# Side-chain replacements in an antibody Fv modelled against a KANL3/Tex30 hydrolase-like protein

## The starting interface

The starting design was an antibody Fv placed against a KANL3/Tex30 alpha/beta hydrolase-like domain-containing protein from Gammaproteobacteria. Every structure and binding effect described here was predicted by computation, and none was measured.

Target sequence: MAVGGKSMGGRMASLIADELQVDALVCLGYPFYAVGKPEKPRVAHLAELKTPALIIQGERDALGNRESVAGYTLSSAIELHWLRTANHDLKPLKVAGISHDQCLVESAQVIARFLRI

Starting design: VH: EVQLQESGPSLVKPSQTLSLTCSVTGDSITTSSPSWIRKFPGNKLEYMGYISQSGKINYHPSLKSRISITRDTSKNQHYLQLSSVTTEDTATYYCANNLMEYWGEGTLVTVSA VL: DIVLTQSPATLSVTPGDSVSLSCRASQSVGRRFHWYQQKSHESPRLLIKYAHRLESGIPSRFSGSGSGTDFTLSINSVETEDFGMYFCQQWRNNQYTFGGGTKLEIK

A model of the two together, with the target as the first chain:
Amino acid sequence: MAVGGKSMGGRMASLIADELQVDALVCLGYPFYAVGKPEKPRVAHLAELKTPALIIQGERDALGNRESVAGYTLSSAIELHWLRTANHDLKPLKVAGISHDQCLVESAQVIARFLRI
Amino acid sequence: EVQLQESGPSLVKPSQTLSLTCSVTGDSITTSSPSWIRKFPGNKLEYMGYISQSGKINYHPSLKSRISITRDTSKNQHYLQLSSVTTEDTATYYCANNLMEYWGEGTLVTVSA
Amino acid sequence: DIVLTQSPATLSVTPGDSVSLSCRASQSVGRRFHWYQQKSHESPRLLIKYAHRLESGIPSRFSGSGSGTDFTLSINSVETEDFGMYFCQQWRNNQYTFGGGTKLEIK
Repeated sequence: MAVGGKSMGGRMASLIADELQVDALVCLGYPFYAVGKPEKPRVAHLAELKTPALIIQGERDALGNRESVAGYTLSSAIELHWLRTANHDLKPLKVAGISHDQCLVESAQVIARFLRI
Repeated sequence: EVQLQESGPSLVKPSQTLSLTCSVTGDSITTSSPSWIRKFPGNKLEYMGYISQSGKINYHPSLKSRISITRDTSKNQHYLQLSSVTTEDTATYYCANNLMEYWGEGTLVTVSA
Repeated sequence: DIVLTQSPATLSVTPGDSVSLSCRASQSVGRRFHWYQQKSHESPRLLIKYAHRLESGIPSRFSGSGSGTDFTLSINSVETEDFGMYFCQQWRNNQYTFGGGTKLEIK
């Protein structure tokens, strides 16, 4: 059984995944911190996470951008997949040459591979 | 670059308490939850237990009545106590980080009269 | 209790051979499963995490396969530094157990 969700739903799932002993955790647009407060991340439980987890994150996500998240201590159970230029809604910048639909397809492909389906 | 190092006596008498310290150094070590593992003569590994950052305990069921794992986060140290030891507790004792990616060098503890 | 049974207990090979080491779980462990190497006088070294993920710094000749109850560690073209002990580990339901090990030795 896999659990997960978008944004806060993913965070709530991450808090119970180990206790429930689920097979996998999948989060999209994880809210690592409140907007403008990357120095106060809510990641303490993620450092100890043992459940296999995939976080699909936009590089420019206001709640967890690539540069800020690179500085956090996260459990190696977590695989981060970065969507180039994407924001919290997984929408890329137009200049990136990729569409929102392409980001969603990429996400689905990564999830399927992670879950082995 | 997390480093773990076990320390404590190498010889303990039967019926006494084995006490070991795991010292953790490196980057964000305050988020680590070191586990204790031992290796018996004959290459058999046994997980012993851990204490989480929130203080949650997970002990091997066969050791539950004799084991205590505690910590001092201000010193980045975790402590193993195993009471009422016998010669069957002779082993190399390791500490390791979350998911046992990094292991200490290990310390041989012999239980002998 | 989840028991991991490794086979064979000893595997004698010549450098350059390709080999497979087996670990069977008494119950499904999903992907909560690691492979370790331990050489003489060294601490265990993580090789493969979550059954398939090669640990950073481990040579690509190592690979892991399987899920559930049957797991395999493969070494493509064994090198002299690969001789030593190999252990599997699982932690389904917070029950951490190790296999009994496979000794890889020079023929």

Residues are numbered sequentially along each chain, without an antibody numbering scheme, and binder residues are marked VH or VL.

The Fv lay across the target stretch from Ala47 to Pro52. VH Ser33, Gln53 and Asn98 gathered around target Glu48, while VH Asn98, VH Leu99, VL Tyr50 and VL Tyr96 met target Lys50. On one flank, VH Glu101 and VL Arg53 reached target Ser76, and the arginine also formed a salt bridge with target Glu79. On the other, VL Arg32 and Asn93 bonded to the target loop containing Gln21 and Val22, and VL Arg31 touched target Phe114.

Each trial altered the best design available at that point, called the parent, and was judged against it.

## The central target loop and Glu48

Trial 1 made the replacement VL Arg32Tyr in CDR-L1, where the arginine had hydrogen-bonded to target Thr51 and the backbone of Val22. The variant was predicted to bind more tightly and became the parent. Tyrosine kept the bond to Val22 and packed against target Thr51 and Pro52, while VL Arg92 gained a bond to the backbone of target Gln21. The ring probably suited this site because it supplied a broad packing surface while still delivering a polar tip to the backbone.

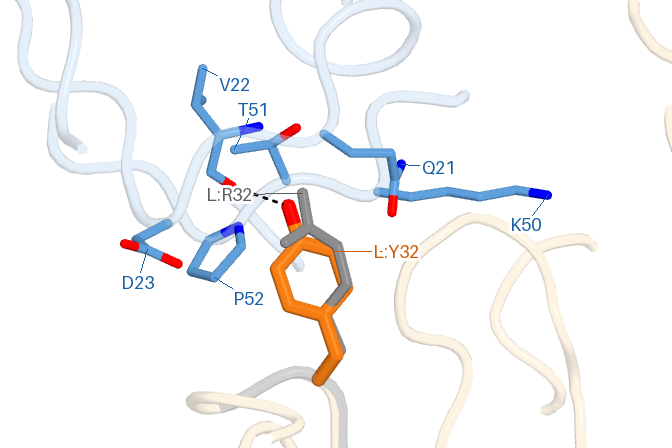
VL Arg32Tyr near target Val22, Thr51 and Pro52, with the old side chain in gray, the new one in orange and target residues in blue. Throughout, dashed lines are the polar contacts of just the one model drawn; the description keeps to bonds found in a majority of the models.

Trial 2 tested VL Tyr50Arg in CDR-L2. The tyrosine had rested on target Pro52 and Ala77 and bonded to the backbone of target Lys50. This change was expected to hurt and was dropped. Arginine retained the packing but lost the bond to Lys50, turning instead to the target Ser76 backbone and Glu79. VL Arg53 gave up its own bond to Ser76 and its packing on Glu79, which suggests that the new salt bridge came at a neighbor's expense.

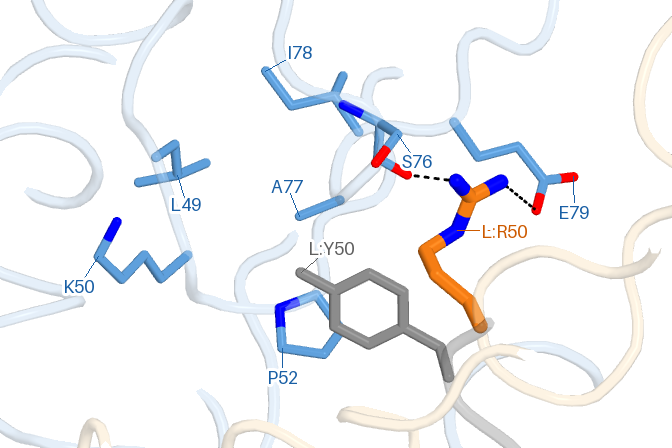
VL Tyr50Arg beside target Lys50, Pro52, Ser76, Ala77 and Glu79.

In trial 3, VH Gln53Ala shortened a CDR-H2 residue that packed on target Glu48 and bonded to it through its own backbone. Predicted binding was essentially unchanged, and the parent was kept. Alanine lost the packing but preserved the backbone bond, so the glutamine side chain had apparently contributed little.

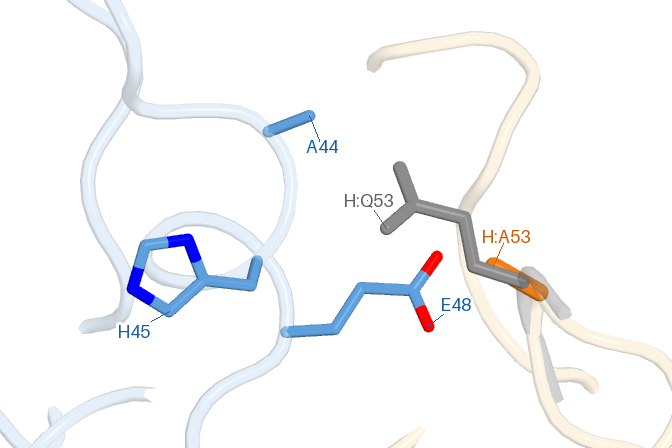
VH Gln53Ala with target Ala44, His45 and Glu48.

Trial 4 combined VH Gln53Leu + VH Asn98Phe + VL Trp91Asn. Besides the glutamine's contacts with target Glu48, this affected an asparagine in CDR-H3 that packed on and bonded to target Glu48 and Lys50, and a tryptophan in CDR-L3 that only grazed target Gln21 and Lys50. By the model, the combination was more likely to bind, and all three replacements were carried forward.

VH Leu53 kept the glutamine's contacts, VH Phe98 packed on target Glu48, and VL Asn91 packed on target Lys50 and bonded to it through the binder backbone. VL Tyr32 also settled against Lys50, although VL Tyr96 and Asn93 lost their bonds to the target. Closer packing around the aliphatic stems of the glutamate and lysine may have outweighed the lost bonds, but no single replacement could be credited.

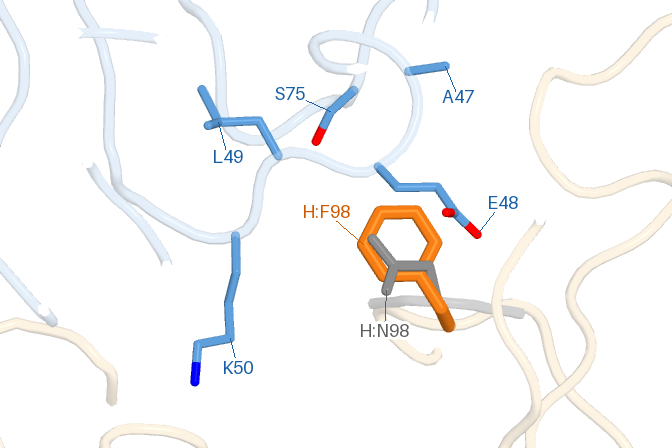
VH Asn98Phe near target Ala47, Glu48, Leu49 and Lys50.

## The target loop at Gln21 to Asp23 and neighboring contacts

Trial 5 introduced VL Gly30Ser at a CDR-L1 position that had made no steady contact with the target. The result was a better predicted binder and was adopted as the parent. The serine formed a hydrogen bond with target Asp23. A small hydroxyl group is a natural partner for a carboxylate, and here it seemed to add a contact without disturbing others.

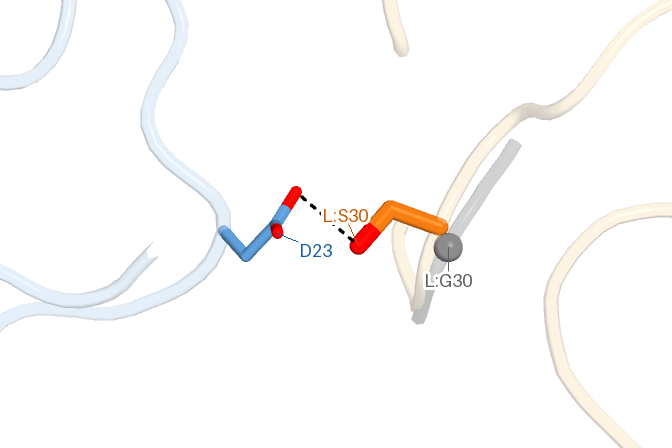
VL Gly30Ser next to target Asp23.

Trial 6 examined VL Arg92Tyr in CDR-L3. The arginine had bonded to the backbone of target Gln21 and Val22, packed on Gln21 and formed a salt bridge with Asp23. The variant was about as likely to bind as the parent, by the model, and was not retained. Tyrosine gave up those side-chain contacts, while its backbone bonded to target Gln21 and Lys50. Either these bonds compensated or the salt bridge had been worth little, as is common for ion pairs exposed to water.

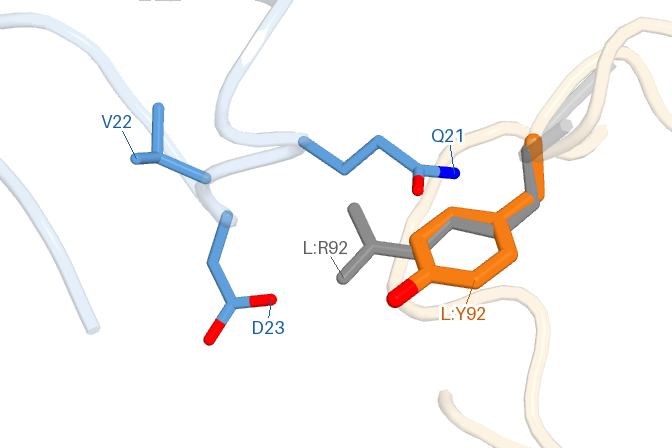
VL Arg92Tyr alongside target Gln21, Val22 and Asp23.

Trial 7 made VL Tyr32Val. By then the tyrosine packed on target Lys50, Thr51 and Pro52 and bonded to Thr51 and the Val22 backbone. The variant was predicted to bind far more weakly and was discarded. The model could no longer place the Fv with confidence, so no new contacts could be assigned. Valine is short and has no polar tip, and presumably could not span the two target loops as tyrosine and the original arginine had done.

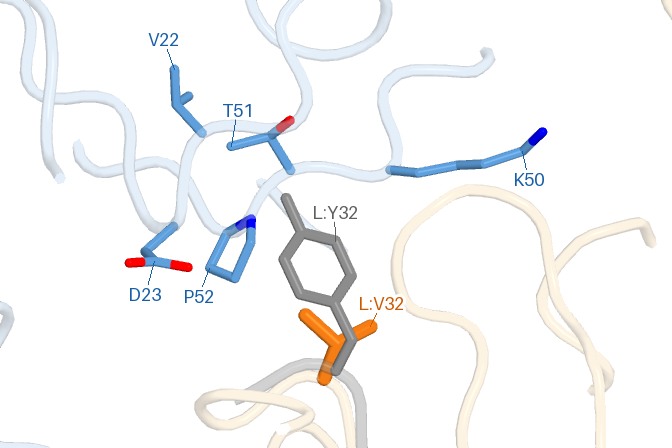
VL Tyr32Val with target Val22, Asp23, Lys50, Thr51 and Pro52.

In trial 8, VH Ser33Ala removed a CDR-H1 hydroxyl from a residue hydrogen-bonded to target Glu48. The change was expected neither to help nor to hurt, and serine stayed. Alanine bonded to Glu48 through its backbone, which probably made the hydroxyl dispensable.

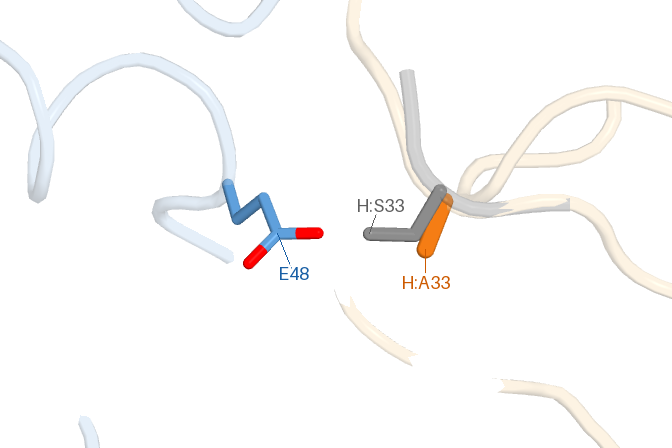
VH Ser33Ala beside target Glu48.

## Around target Phe114 and the edges of the site

Trial 9 tested VL Arg31Asn, replacing a CDR-L1 residue that bonded to the backbone of target Phe114. This was a far poorer predicted binder, and the arginine was kept. Asparagine made no steady contact with the target. Elsewhere, VL Arg92 lost its bond to target Val22 and VL Arg53 its packing on target Glu79, although VL Lys49 gained a bond to target Ser76. The shorter side chain probably could not reach Phe114, and the more distant losses suggest that the arginine had helped position VL as a whole.

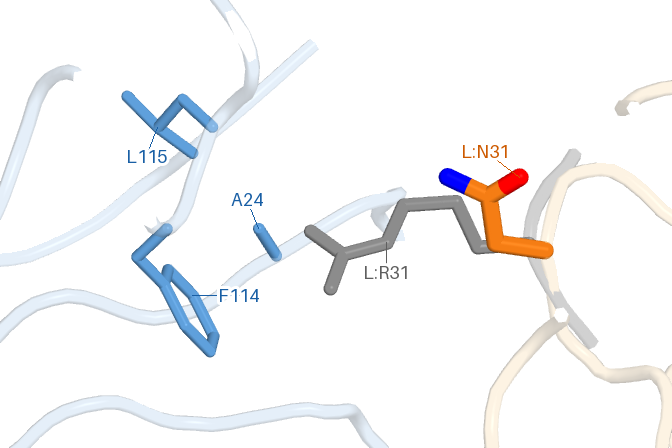
VL Arg31Asn near target Ala24, Phe114 and Leu115.

Trial 10 brought together VH Leu53Lys + VH Glu101Asp + VL His52Trp. The leucine had packed on target Glu48 and bonded to it through its backbone, the CDR-H3 glutamate had bonded to target Ser76, and the CDR-L2 histidine had packed on target Ile117. The set was predicted to bind more tightly and formed the next parent.

VH Lys53 kept only the backbone bond, with no salt bridge to Glu48. VH Asp101 preserved the bond to Ser76, and VL Trp52 lay against target Arg116. In addition, VH Leu99 packed on target Ala77, VL Arg31 packed on target Pro52, and framework residue VL Lys49 bonded to the Ser76 backbone. An indole pairs well with arginine, and the shorter acid may have allowed a closer approach, but their contributions were not separated.

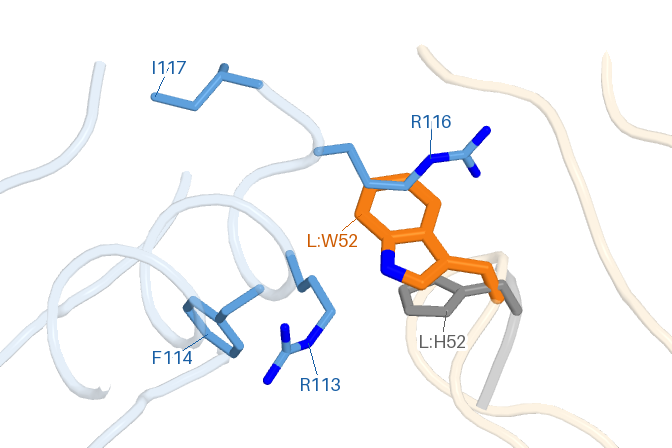
VL His52Trp with target Arg113, Phe114, Arg116 and Ile117.

Trial 11 comprised VH Leu99Arg + VL Arg31Gly + VL Trp52Asp. The leucine, in CDR-H3, had packed on target Lys50 and Ala77, the arginine had contacted target Pro52 and Phe114, and the tryptophan had covered target Arg116. The combination was expected to hurt severely and was rejected. No reliable binding pose emerged. Losing VL Arg31 might have been enough, given trial 9, though a positive charge beside target Lys50 and the loss of the indole could also have contributed.

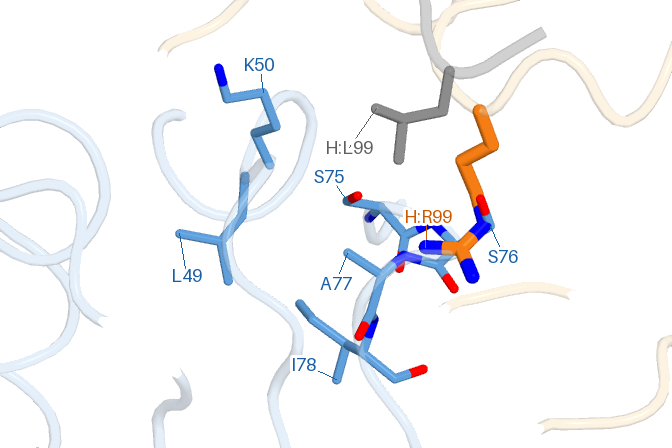
VH Leu99Arg, with the variant laid onto the earlier design's pose, near target Leu49, Lys50, Ser76 and Ala77.

## From target Glu48 to the loop at Thr73 to Ala77

Trial 12 placed a ring at the serine that bonded to target Glu48, through VH Ser33His. Predicted binding stayed about level, and the parent stood. Histidine packed on Glu48 in place of the hydrogen bond. Together with the alanine variant, this suggested that the position had no strict need for a hydroxyl and some room to spare.

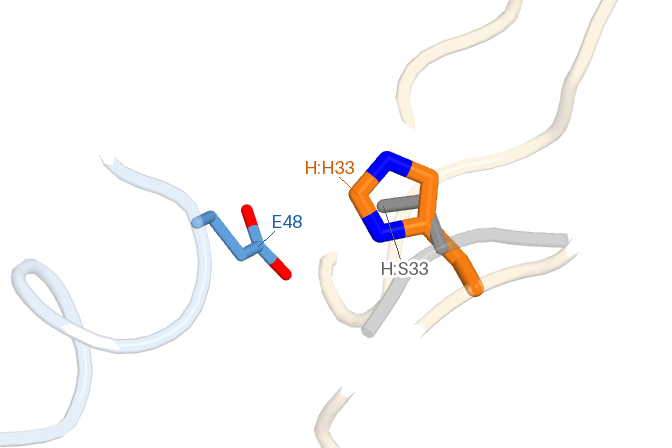
VH Ser33His against target Glu48.

Trial 13 applied VH Phe98Arg + VL Tyr32Asn + VL Asn91Gly. All three original residues packed on target Lys50, with the phenylalanine also touching target Glu48 and the tyrosine extending to Val22, Thr51 and Pro52. By the model, this variant was much less likely to bind, and it was set aside. Its position on the target was left uncertain. The replacements probably stripped away the packing around Lys50 while bringing a like charge close to it, and shortening VL Tyr32 alone had already been damaging in trial 7.

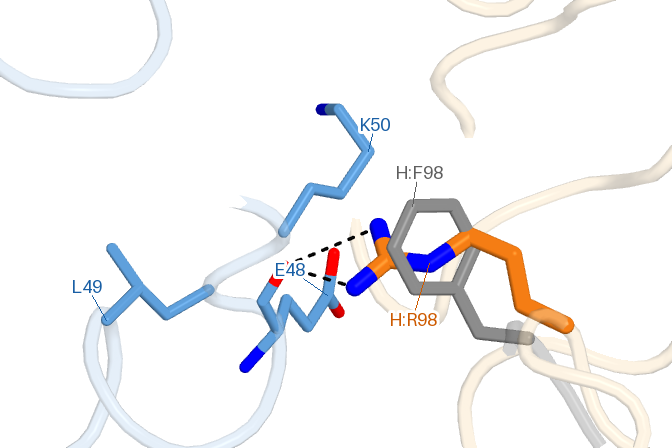
VH Phe98Arg near target Glu48, Leu49 and Lys50.

Trial 14 joined VH Ser52Tyr + VH Leu99Ile + VL Ser30Leu. In the parent, VH Ser52 in CDR-H2 scarcely reached target Glu48, VH Leu99 packed on target Lys50 and Ala77, and VL Ser30 bonded to target Asp23. The variant was predicted to bind more weakly and was not carried forward.

VH Tyr52 packed on Glu48, and VH Tyr50 gained contacts there too. However, VH Ile99 only brushed the target, VL Leu30 met Asp23 without a hydrogen bond, and VL Arg92 lost its salt bridge to Asp23 and a bond to Gln21. Earlier branching in isoleucine may have spoiled the fit, and leucine was a poor chemical match for a carboxylate, but the cost could not be apportioned.

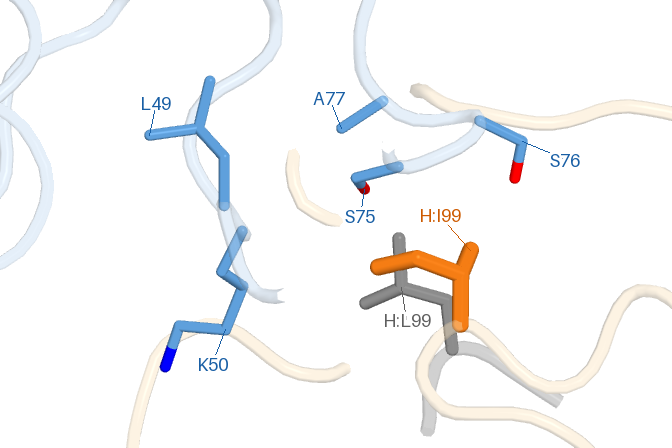
VH Leu99Ile with target Leu49, Lys50, Ser75, Ser76 and Ala77.

In trial 15, VH Asp101Tyr replaced the acid that bonded to target Ser76. This gave a poorer predicted binder, so aspartate remained. Tyrosine packed on Ser76 without the hydrogen bond, and VH Leu99 lost its packing on target Ala77, though VL Arg53 gained a bond to that residue's backbone. Since both glutamate and aspartate had made the bond to Ser76, the site appeared to prefer a carboxylate to a bulky ring.

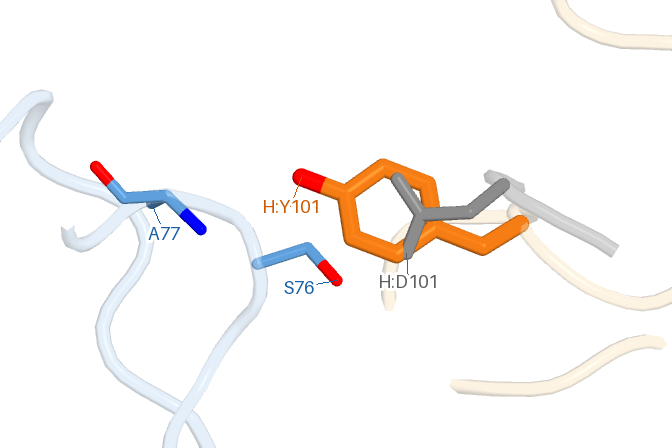
VH Asp101Tyr beside target Ser76 and Ala77.

Trial 16 introduced charges through VH Ser33Asp + VL Ser30Glu + VL Tyr32Lys. The serines had bonded to target Glu48 and Asp23, respectively, and the tyrosine had linked target Val22 with Lys50, Thr51 and Pro52. The variant was a much poorer predicted binder and was abandoned. The model found no dependable arrangement for the complex. Each new residue would have faced a like charge in the parent's pose, so repulsion and the loss of the ring were plausible causes.

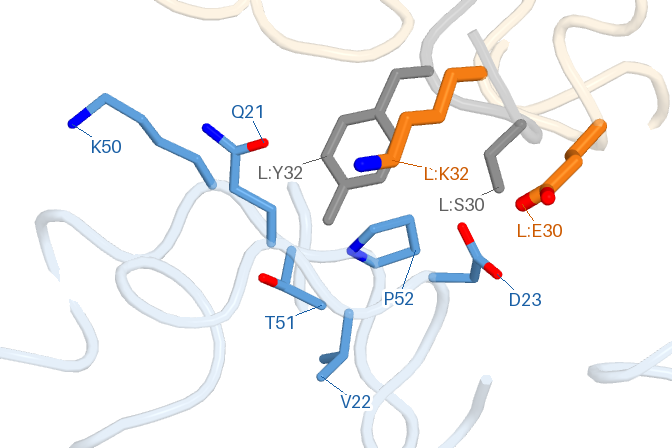
VL Tyr32Lys and VL Ser30Glu near target Val22, Asp23, Lys50, Thr51 and Pro52.

Trial 17 made VH Thr31Asn at a CDR-H1 position that lay only loosely against target Thr73. The change had no appreciable effect on predicted binding, and threonine was retained. Asparagine packed on Thr73, but this contact was probably too peripheral to matter.

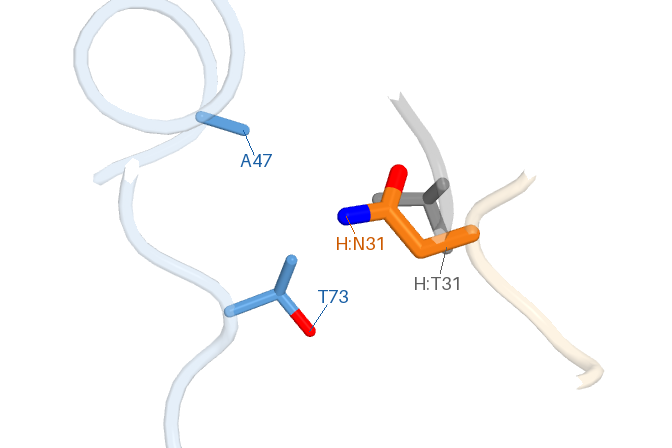
VH Thr31Asn with target Ala47 and Thr73.

## The resulting design

The best design overall came from trial 10. Relative to the start, it carried VH Gln53Lys + Asn98Phe + Glu101Asp and VL Gly30Ser + Arg32Tyr + His52Trp + Trp91Asn. It was a far better predicted binder than the starting Fv, and its interface was modelled with confidence.

Final design: VH: EVQLQESGPSLVKPSQTLSLTCSVTGDSITTSSPSWIRKFPGNKLEYMGYISKSGKINYHPSLKSRISITRDTSKNQHYLQLSSVTTEDTATYYCANFLMDYWGEGTLVTVSA VL: DIVLTQSPATLSVTPGDSVSLSCRASQSVSRYFHWYQQKSHESPRLLIKYAWRLESGIPSRFSGSGSGTDFTLSINSVETEDFGMYFCQQNRNNQYTFGGGTKLEIK

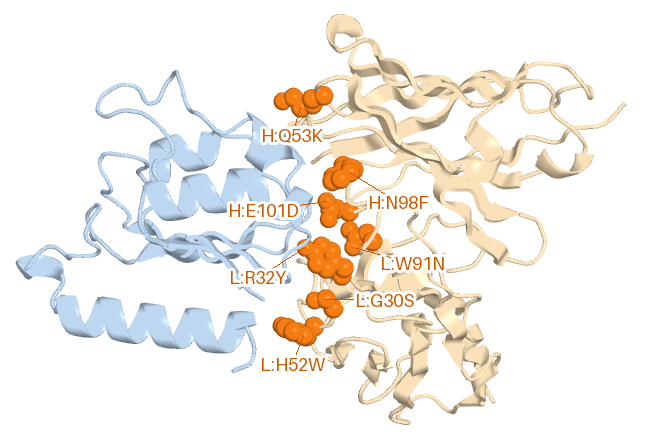
The whole final complex, with the target in pale blue, the binder in pale orange and side chains that differ from the start as orange spheres.

## What the predictions favor at this site

The predictions favored close packing around target Lys50 to Pro52, anchored by hydrogen bonds to the target backbone. The clearest needs were in VL: a large ring with a polar tip at position 32, a long donor such as arginine at 31 to reach target Phe114, tyrosine over arginine at 50, and a small hydrogen-bonding residue at 30 for target Asp23. In VH, an acid at 101 suited target Ser76. VH Phe98 and Leu99 and VL Asn91 and Trp52 also fitted the modelled interface, although they were only ever changed in combinations.

VH positions 31, 33 and 53 and VL position 92 tolerated the single replacements tried, in several cases probably because the backbone supplied the contact. The predictions argued against shortening VL Arg31 or Tyr32, duplicating the role of VL Arg53, or placing a bulky ring at VH 101. With less certainty, they also disfavored acids facing target Asp23 or Glu48 and positive charges crowding target Lys50.